The target is a bacterial acylphosphatase.

Target sequence: MQRVKLTVHGRVQGVGYRYHTQQQAQQLGLVGYVQNQSDGTVEIVAEGDAAAIQQLLSWTQQGPPAARVERVESEALAAGQPFSAFEISK

Starting nanobody sequence, numbered sequentially along the chain: DVQLVESGGGLVQPGGSLRLSCAASGRTFSRYSMGWFRQAPGKEREFIGAIGRNGKIVYYAVSEKGRFTISRDNSKNTLYLQMNSLRPEDTAVYYCAASRINDFRMREGDVDYWGQGTLVTVSS

In silico complex, binder last:
């Protein structure tokens, strides 16, 4: 089990990014959240199997068709408050 | 084969900055994920972070709150590590690494090519 934080840069808000991230994460069995940030980025926190996190990370660089992803930064997180599902957070 | 040569190491005062470069020889640079490791005297080698083949994904294993930034320029076959607000604890030999495995973190066992390392000393 691993937990990571992703920060997605580019034209990534207002393009369905959070919705599609939730669908991808749920299909992969991941828990956590996705949230728009005031600086224009999308923050994703994902917890689950390492292979599933790898697949999510690979998807995030592409995103939904309307997105233009410039960069994805990720970092490992220590264990924290448990998640029960993958939710969109405002 | 890929050959990796690090440069930019040296002596720097606490609070200073250094930019390390890793020049790769070969036309296949863009086929590799690239990473930085460091090894302080008497310690095991530590994974700092990695950047994906096209430069879009960057992973940091060391939570330094933005002090370190990894980037790459595939047109120049070069990997970079920008280090700011340096501390004595950052004193280490810094190694460039290349891996064909498309993983969000780079494990030492998955590294295909290593550089020889460049020494960074942070001391007043």
């Amino acid at each position: 089990m691993q937990r990571v934080k992703l920060t997605v840069h580019g034209r990534v808000q207002g393009v369905g990014y959070r919705y599609h991230t939730q669908q991808q994460a749920q299909q992969l069995g991941l828990v956590g959240y996705v949230q728009n940030q005031s600086d224009g980025t999308v923050e994703i926190v994902a917890e689950g199997d390492a292979a599933a996190i790898q697949q999510l990370l690979s998807w995030t660089q592409q995103g939904p068709p309307a997105a233009r992803v410039e960069r994805v930064e990720s970092e490992a997180l220590a264990a924290g408050q448990p998640f029960s599902a993958f939710e969109i957070s405002k | 084969d890929v050959q990796l040569v690090e440069s930019g190491g040296g002596l720097v005062q606490p609070g200073g900055s250094l930019r390390l470069s890793c020049a790769a020889s070969g036309r296949t640079f863009s086929r590799y994920s690239m990473g930085w490791f460091r090894q302080a005297p008497g310690k095991e080698r530590e994974f700092i972070g990695a950047i994906g083949r096209n430069g879009k994904i960057v992973y940091y294993a060391v939570s330094e709150k933005g002090r370190f930034t990894i980037s790459r320029d595939n047109s120049k076959n070069t990997l970079y590590l920008q280090m700011n607000s340096l501390r004595p604890e950052d004193t280490a030999v810094y190694y460039c690494a290349a891996s064909r495995i498309n993983d969000f973190r780079m494990r030492e066992g998955d590294v295909d090519y290593w550089g020889q390392g460049t020494l960074v000393t942070v001391s007043s």

All structures and outcomes here are predicted by a model, and none has been checked by experiment.

What does Lys56→Ile do in the binder's CDR2? It is predicted to be neutral, so the parent, the best design so far, stays unchanged. Both residues lie against target Gln61 and form a backbone hydrogen bond with target Val72. Isoleucine also touches target Arg71, to no evident advantage.

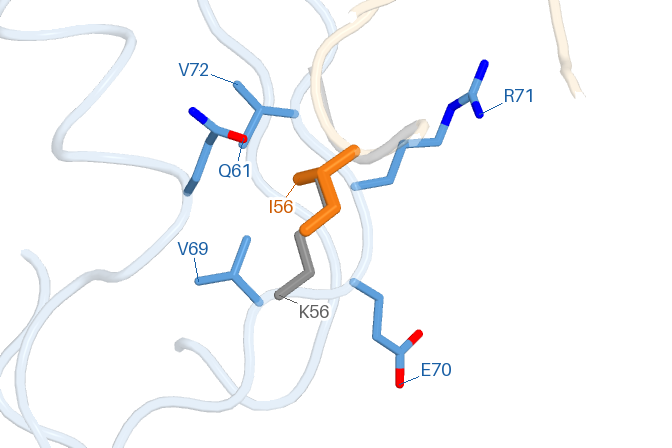
Lys56→Ile, with the old side chain gray, the new one orange, and target residues including Gln61, Arg71 and Val72 blue. The close-ups each come from a single predicted structure, whose polar contacts are dashed; the text follows the consensus of the predictions, so the two can differ.

How does Val58→Ile, also in CDR2, fare? By the model, this candidate is about as likely to bind as the parent, and valine stays. Backbone bonds to target Val72 and Ser74 persist, and isoleucine reaches target Glu73. Losses elsewhere may offset that gain: binder Tyr59 leaves target Glu75 and Ala76, and binder Phe104 leaves target Ile53.

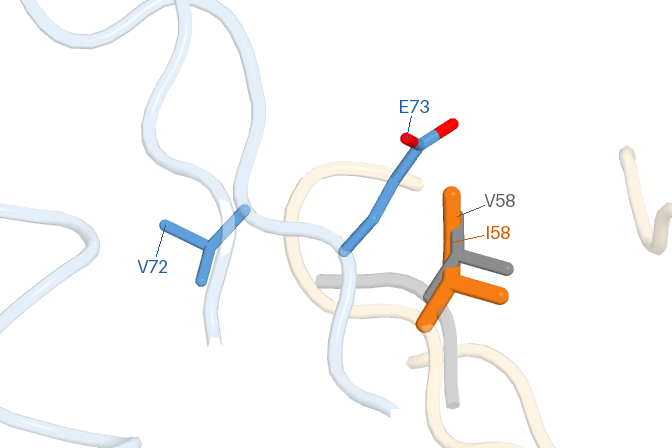
Val58→Ile beside target Val72 and Glu73.

What follows from Lys56→Trp in the binder? The substitution is predicted to be deleterious and is dropped. Lysine rests on target Gln61 and pairs its backbone with target Val72, whereas the tryptophan candidate cannot be placed reliably. Its bulky ring may be hard to fit beside the paired backbones.

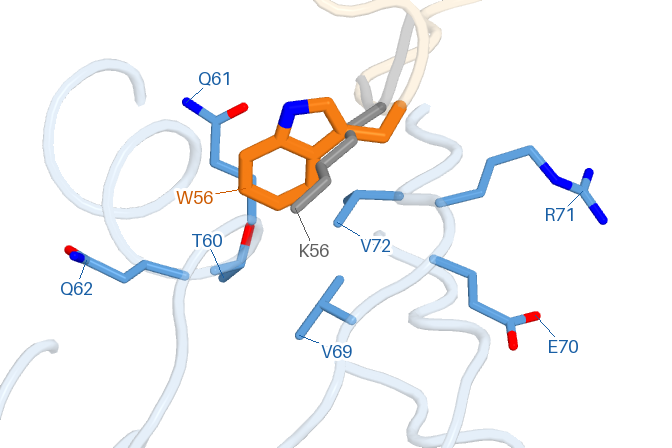
Lys56→Trp laid onto the parent's pose, near target Gln61, Arg71 and Val72.

And Lys56→Leu at the same position? The model makes this candidate less likely to bind, so lysine remains. No dependable binding arrangement replaces the one involving target Gln61 and Val72. Since isoleucine is tolerated, shape seems a likelier cause than lost charge, though the contacts do not settle it.

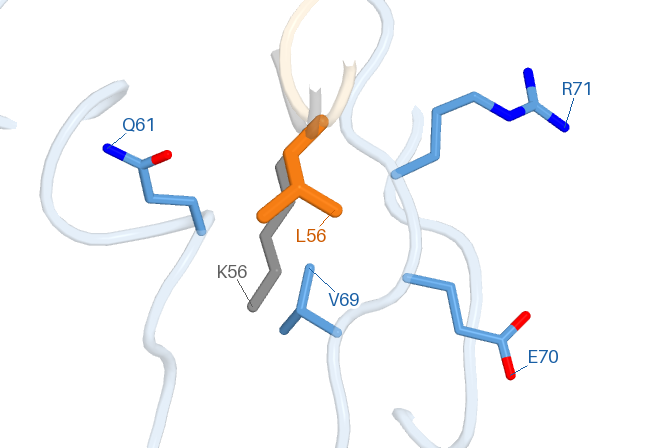
Lys56→Leu near target Gln61, Val69, Glu70 and Arg71.

What is the effect of Asp103→Tyr in the binder's CDR3? The prediction is neutral, and the parent keeps aspartate. Either side chain only grazes target Gln54, which may be why exchanging a small acid for an aromatic ring matters so little in this parent.

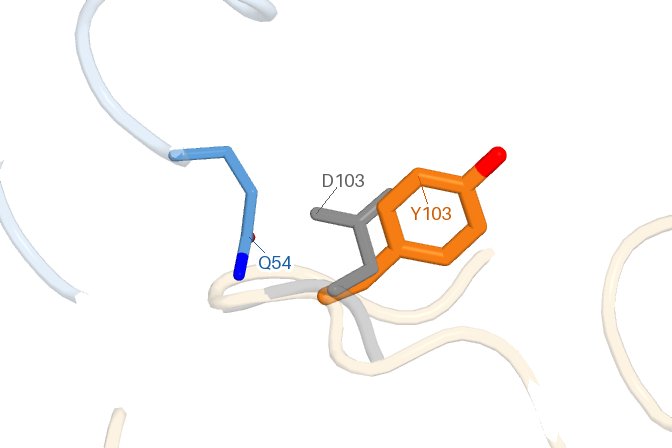
Asp103→Tyr beside target Gln54.

How does the neighbouring substitution Asn102→Glu compare? It is predicted to be beneficial, and this candidate becomes the parent. Old and new residues both hydrogen-bond through their backbone to target Gln54. Glutamate adds length and a negative charge, but the unchanged contact does not explain the gain.

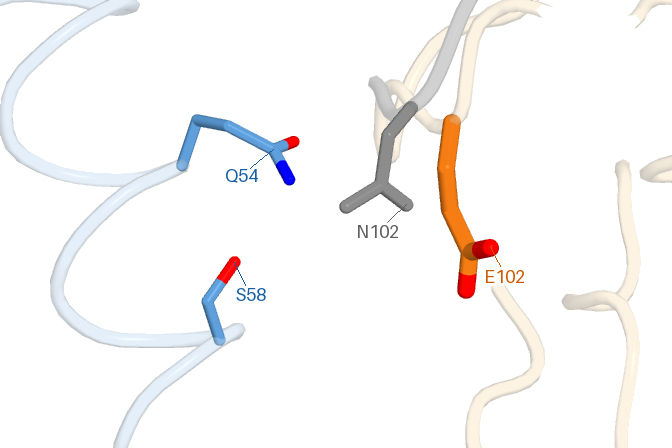
Asn102→Glu near target Gln54 and Ser58.

What happens with Arg105→Gly in CDR3? Binding becomes less likely, by the model, and arginine is retained. In this parent it only brushes target Gln2 and Ala50, yet the glycine candidate has no reliable placement. Glycine may loosen the loop, or arginine may contribute more than those light contacts suggest.

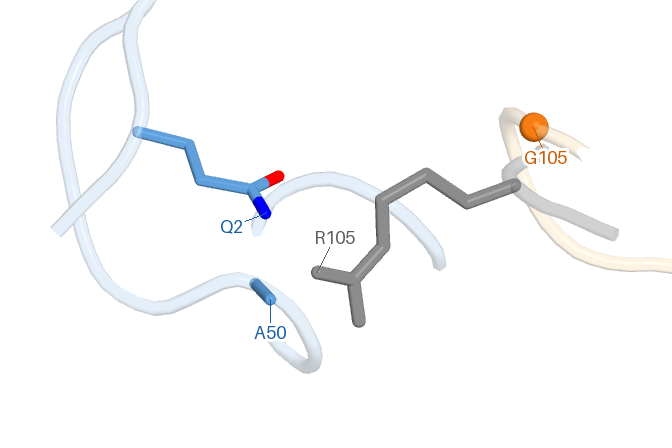
Arg105→Gly near target Gln2 and Ala50.

Where does Phe104→Val, in the same loop, leave the design? It is more likely to bind, by the model, and becomes the parent. Phenylalanine presses against target Gln2, Ile53, Gln54 and Leu57, with a backbone hydrogen bond to Gln54, while valine merely skims Gln54 and Leu57. However, CDR2 gains packing relative to the parent: binder Lys56 with target Gln61, binder Ile57 with target Val72, and binder Val58 with target Glu73. A smaller side chain at the target's helix may let the rest of the binder settle closer.

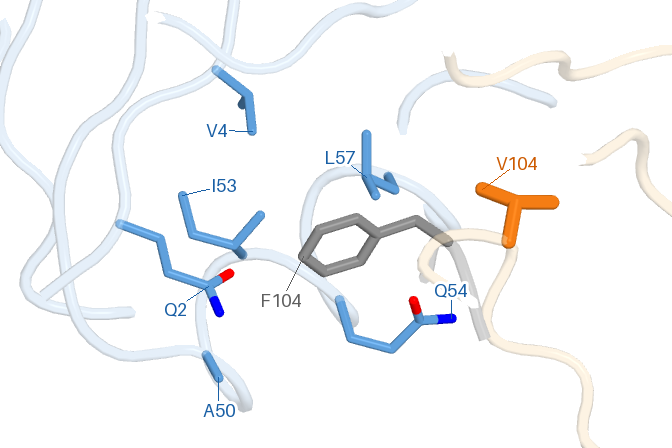
Phe104→Val among target Gln2, Ile53, Gln54 and Leu57.

What does Val58→Phe do in CDR2? It is predicted to be strongly deleterious and is discarded. Valine now lies against target Glu73 while its backbone bonds to target Val72 and Ser74. With phenylalanine, the model finds no convincing complex, perhaps because the ring disturbs this strand-to-strand pairing.

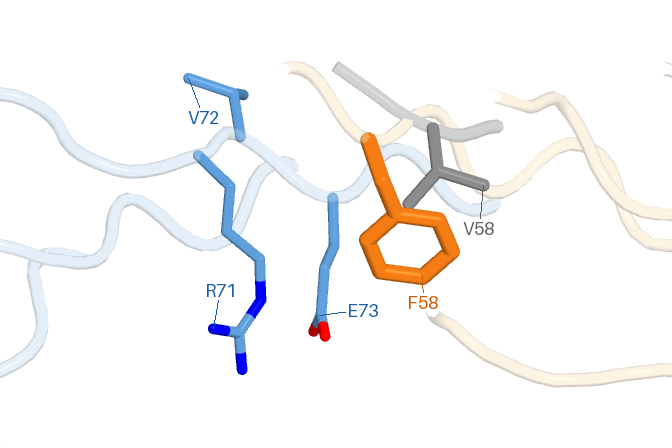
Val58→Phe beside target Arg71, Val72 and Glu73.

What about Val58→His instead? This candidate is far less likely to bind, by the model, so valine stays. The pairing with target Val72 and Ser74 can no longer be modelled with confidence. Both polar and nonpolar rings fare badly while isoleucine is tolerated, suggesting a preference for compact, beta-branched residues, which favor an extended backbone.

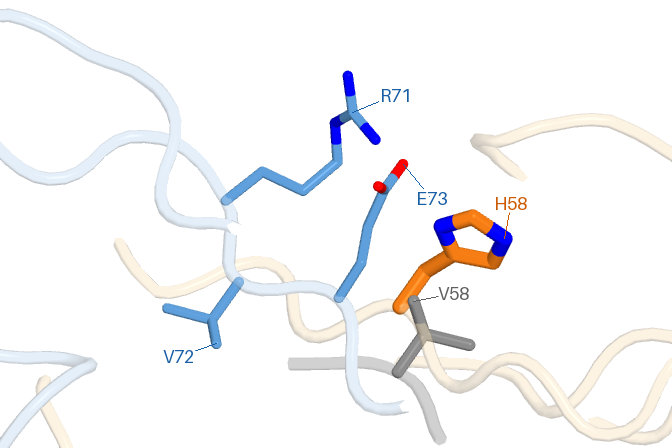
Val58→His beside target Arg71, Val72 and Glu73.

How does Tyr59→His, next along CDR2, turn out? The model predicts a benefit, and the substitution is carried forward. Histidine preserves tyrosine's packing against target Ser74, Glu75 and Ala76 and adds a hydrogen bond to Ser74. Binder Val58 gives up a hydrogen bond to that serine, although their backbones remain paired. The smaller, nitrogen-bearing ring may be a better partner for the serine.

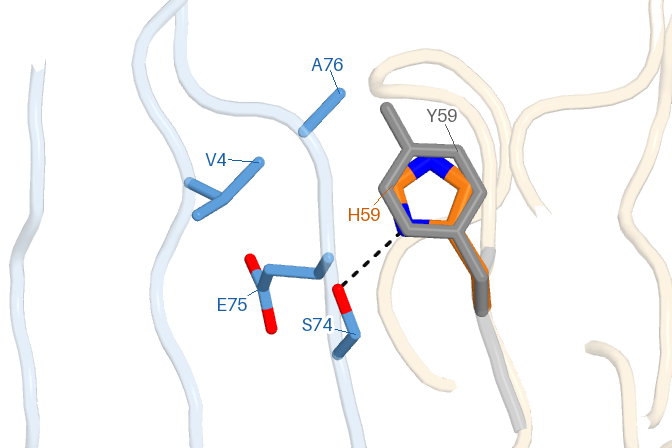
Tyr59→His near target Val4, Ser74, Glu75 and Ala76.

What comes of Val104→Ile in CDR3? The predicted effect is neutral, leaving the parent as it is. Valine lightly touches target Gln54 and Leu57, and isoleucine lightly touches only Gln54. There appears to be room for an extra carbon, but little for it to do.

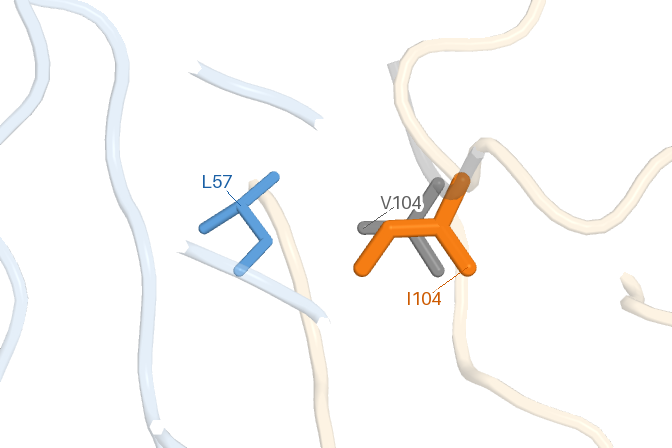
Val104→Ile beside target Leu57.

And Val104→Asp? By the model, binding is far less likely, and valine is kept. Its light contacts with target Gln54 and Leu57 give way to a complex too uncertain to interpret. Aspartate is similar in size, so the cost plausibly comes from putting a charge near the nonpolar Leu57.

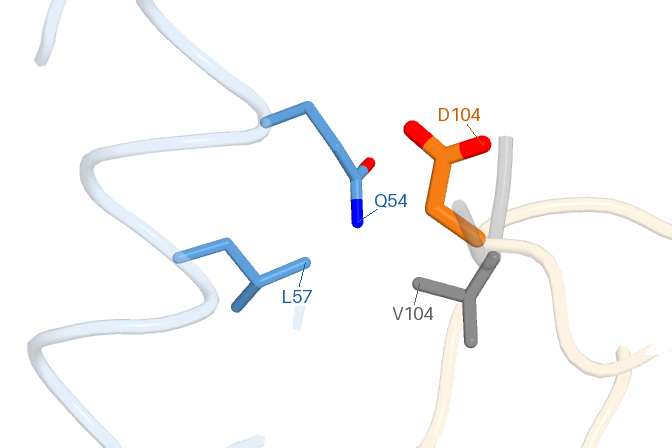
Val104→Asp near target Gln54 and Leu57.

How does the binder respond to Arg105→Glu? The substitution is predicted to be highly deleterious and is not adopted. In the current parent, arginine hydrogen-bonds to target Gln2 and the backbone of target Ala50, and lies along target Ala50, Ile53 and Gln54. Glutamate scarcely reaches Gln2. Binder Ile57 also loses target Val72, and binder Asp103 loses target Gln54. A shorter, acidic side chain cannot donate arginine's hydrogen bonds, which probably removes an anchor.

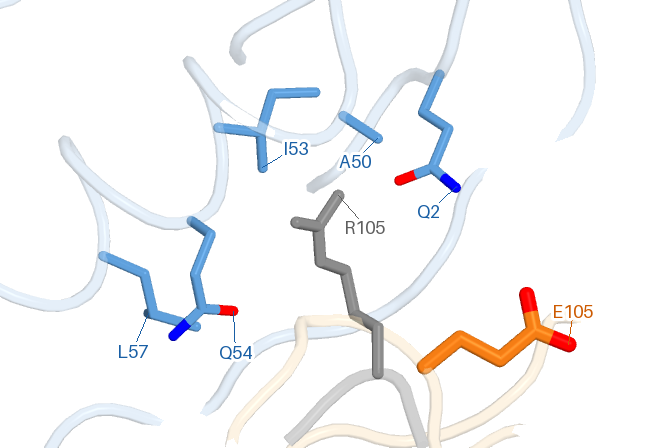
Arg105→Glu among target Gln2, Ala50, Ile53 and Gln54.

What does Arg105→Lys do at that position? This candidate is much less likely to bind, by the model, so arginine remains. Lysine keeps the positive charge and a hydrogen bond to target Gln2, but loses the bond to target Ala50 and the packing along the helix. Arginine's broad guanidinium group seems to supply something that charge alone cannot.

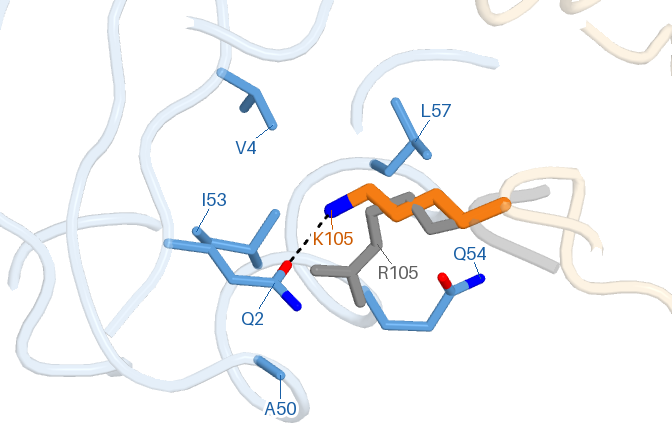
Arg105→Lys among target Gln2, Ala50, Ile53 and Gln54.

What results from His59→Phe in CDR2? The prediction is deleterious, and histidine stays. Phenylalanine still covers target Ser74, Glu75 and Ala76, but its ring cannot hydrogen-bond to Ser74, and binder Val58 regains its extra bond to that serine. This resembles the tyrosine arrangement, supporting the inference that histidine's hydrogen bond is the more useful one.

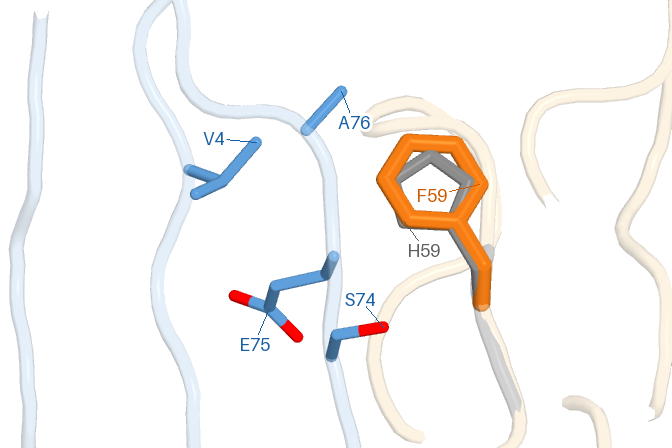
His59→Phe near target Val4, Ser74, Glu75 and Ala76.

How does Asp103→Glu in CDR3 fare? It leaves the candidate less likely to bind, by the model, and is set aside. Aspartate now sits against target Gln54, and glutamate does too. With the charge also unchanged, the contacts do not show why the longer side chain is disfavored.

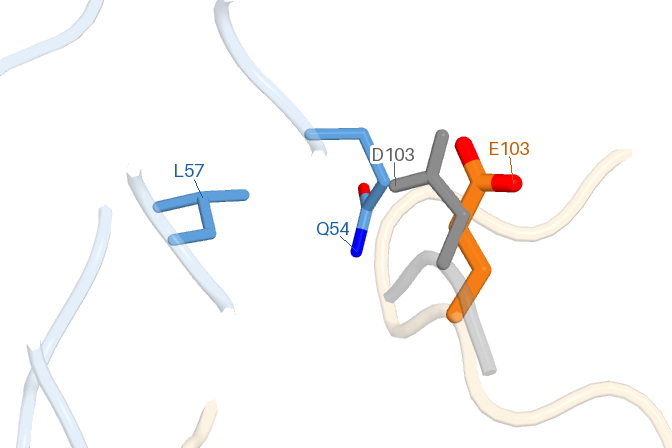
Asp103→Glu near target Gln54 and Leu57.

The best design overall carries Tyr59→His, Asn102→Glu and Phe104→Val. By the model, it is far more likely to bind than the starting nanobody, and its interface is predicted with confidence.

Final sequence: DVQLVESGGGLVQPGGSLRLSCAASGRTFSRYSMGWFRQAPGKEREFIGAIGRNGKIVHYAVSEKGRFTISRDNSKNTLYLQMNSLRPEDTAVYYCAASRIEDVRMREGDVDYWGQGTLVTVSS

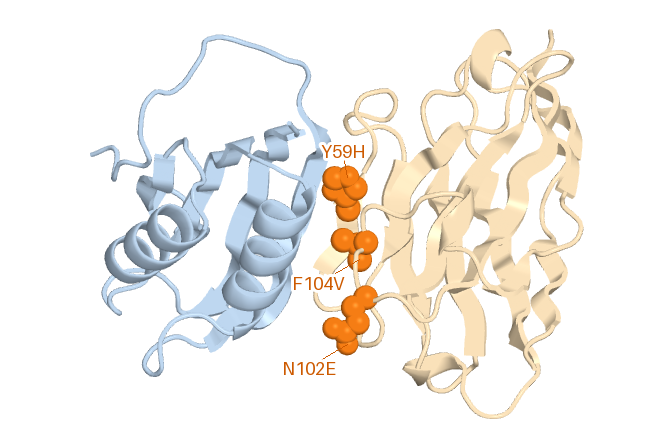
The whole final complex, with the target pale blue, the binder pale orange, and side chains that differ from the start as orange spheres.

The predictions favor a binder that pairs its backbone with the target strand at Val72, Ser74 and Ala76, using binder Lys56, Val58 and framework Tyr60. Along this stretch of the binder, they favor lysine or isoleucine at 56, valine or isoleucine at 58, and histidine at 59, which both packs and hydrogen-bonds to target Ser74. Nonpolar side chains support the pairing, with binder Ile57 against target Leu57, Gln61 and Val72, and binder Val62 against target Ala76 and Leu77, although neither position is varied here.

In CDR3, the predictions favor Arg105 to join target Gln2 to the helix at Ala50, a modest aliphatic residue at 104, and aspartate over glutamate at 103, against target Gln54. Glutamate is preferred to asparagine at 102, for reasons the contacts leave open. The binder residues they advise against are leucine or tryptophan at 56, aromatic rings at 58, phenylalanine at 59, aspartate at 104, and glycine, glutamate or even lysine at 105.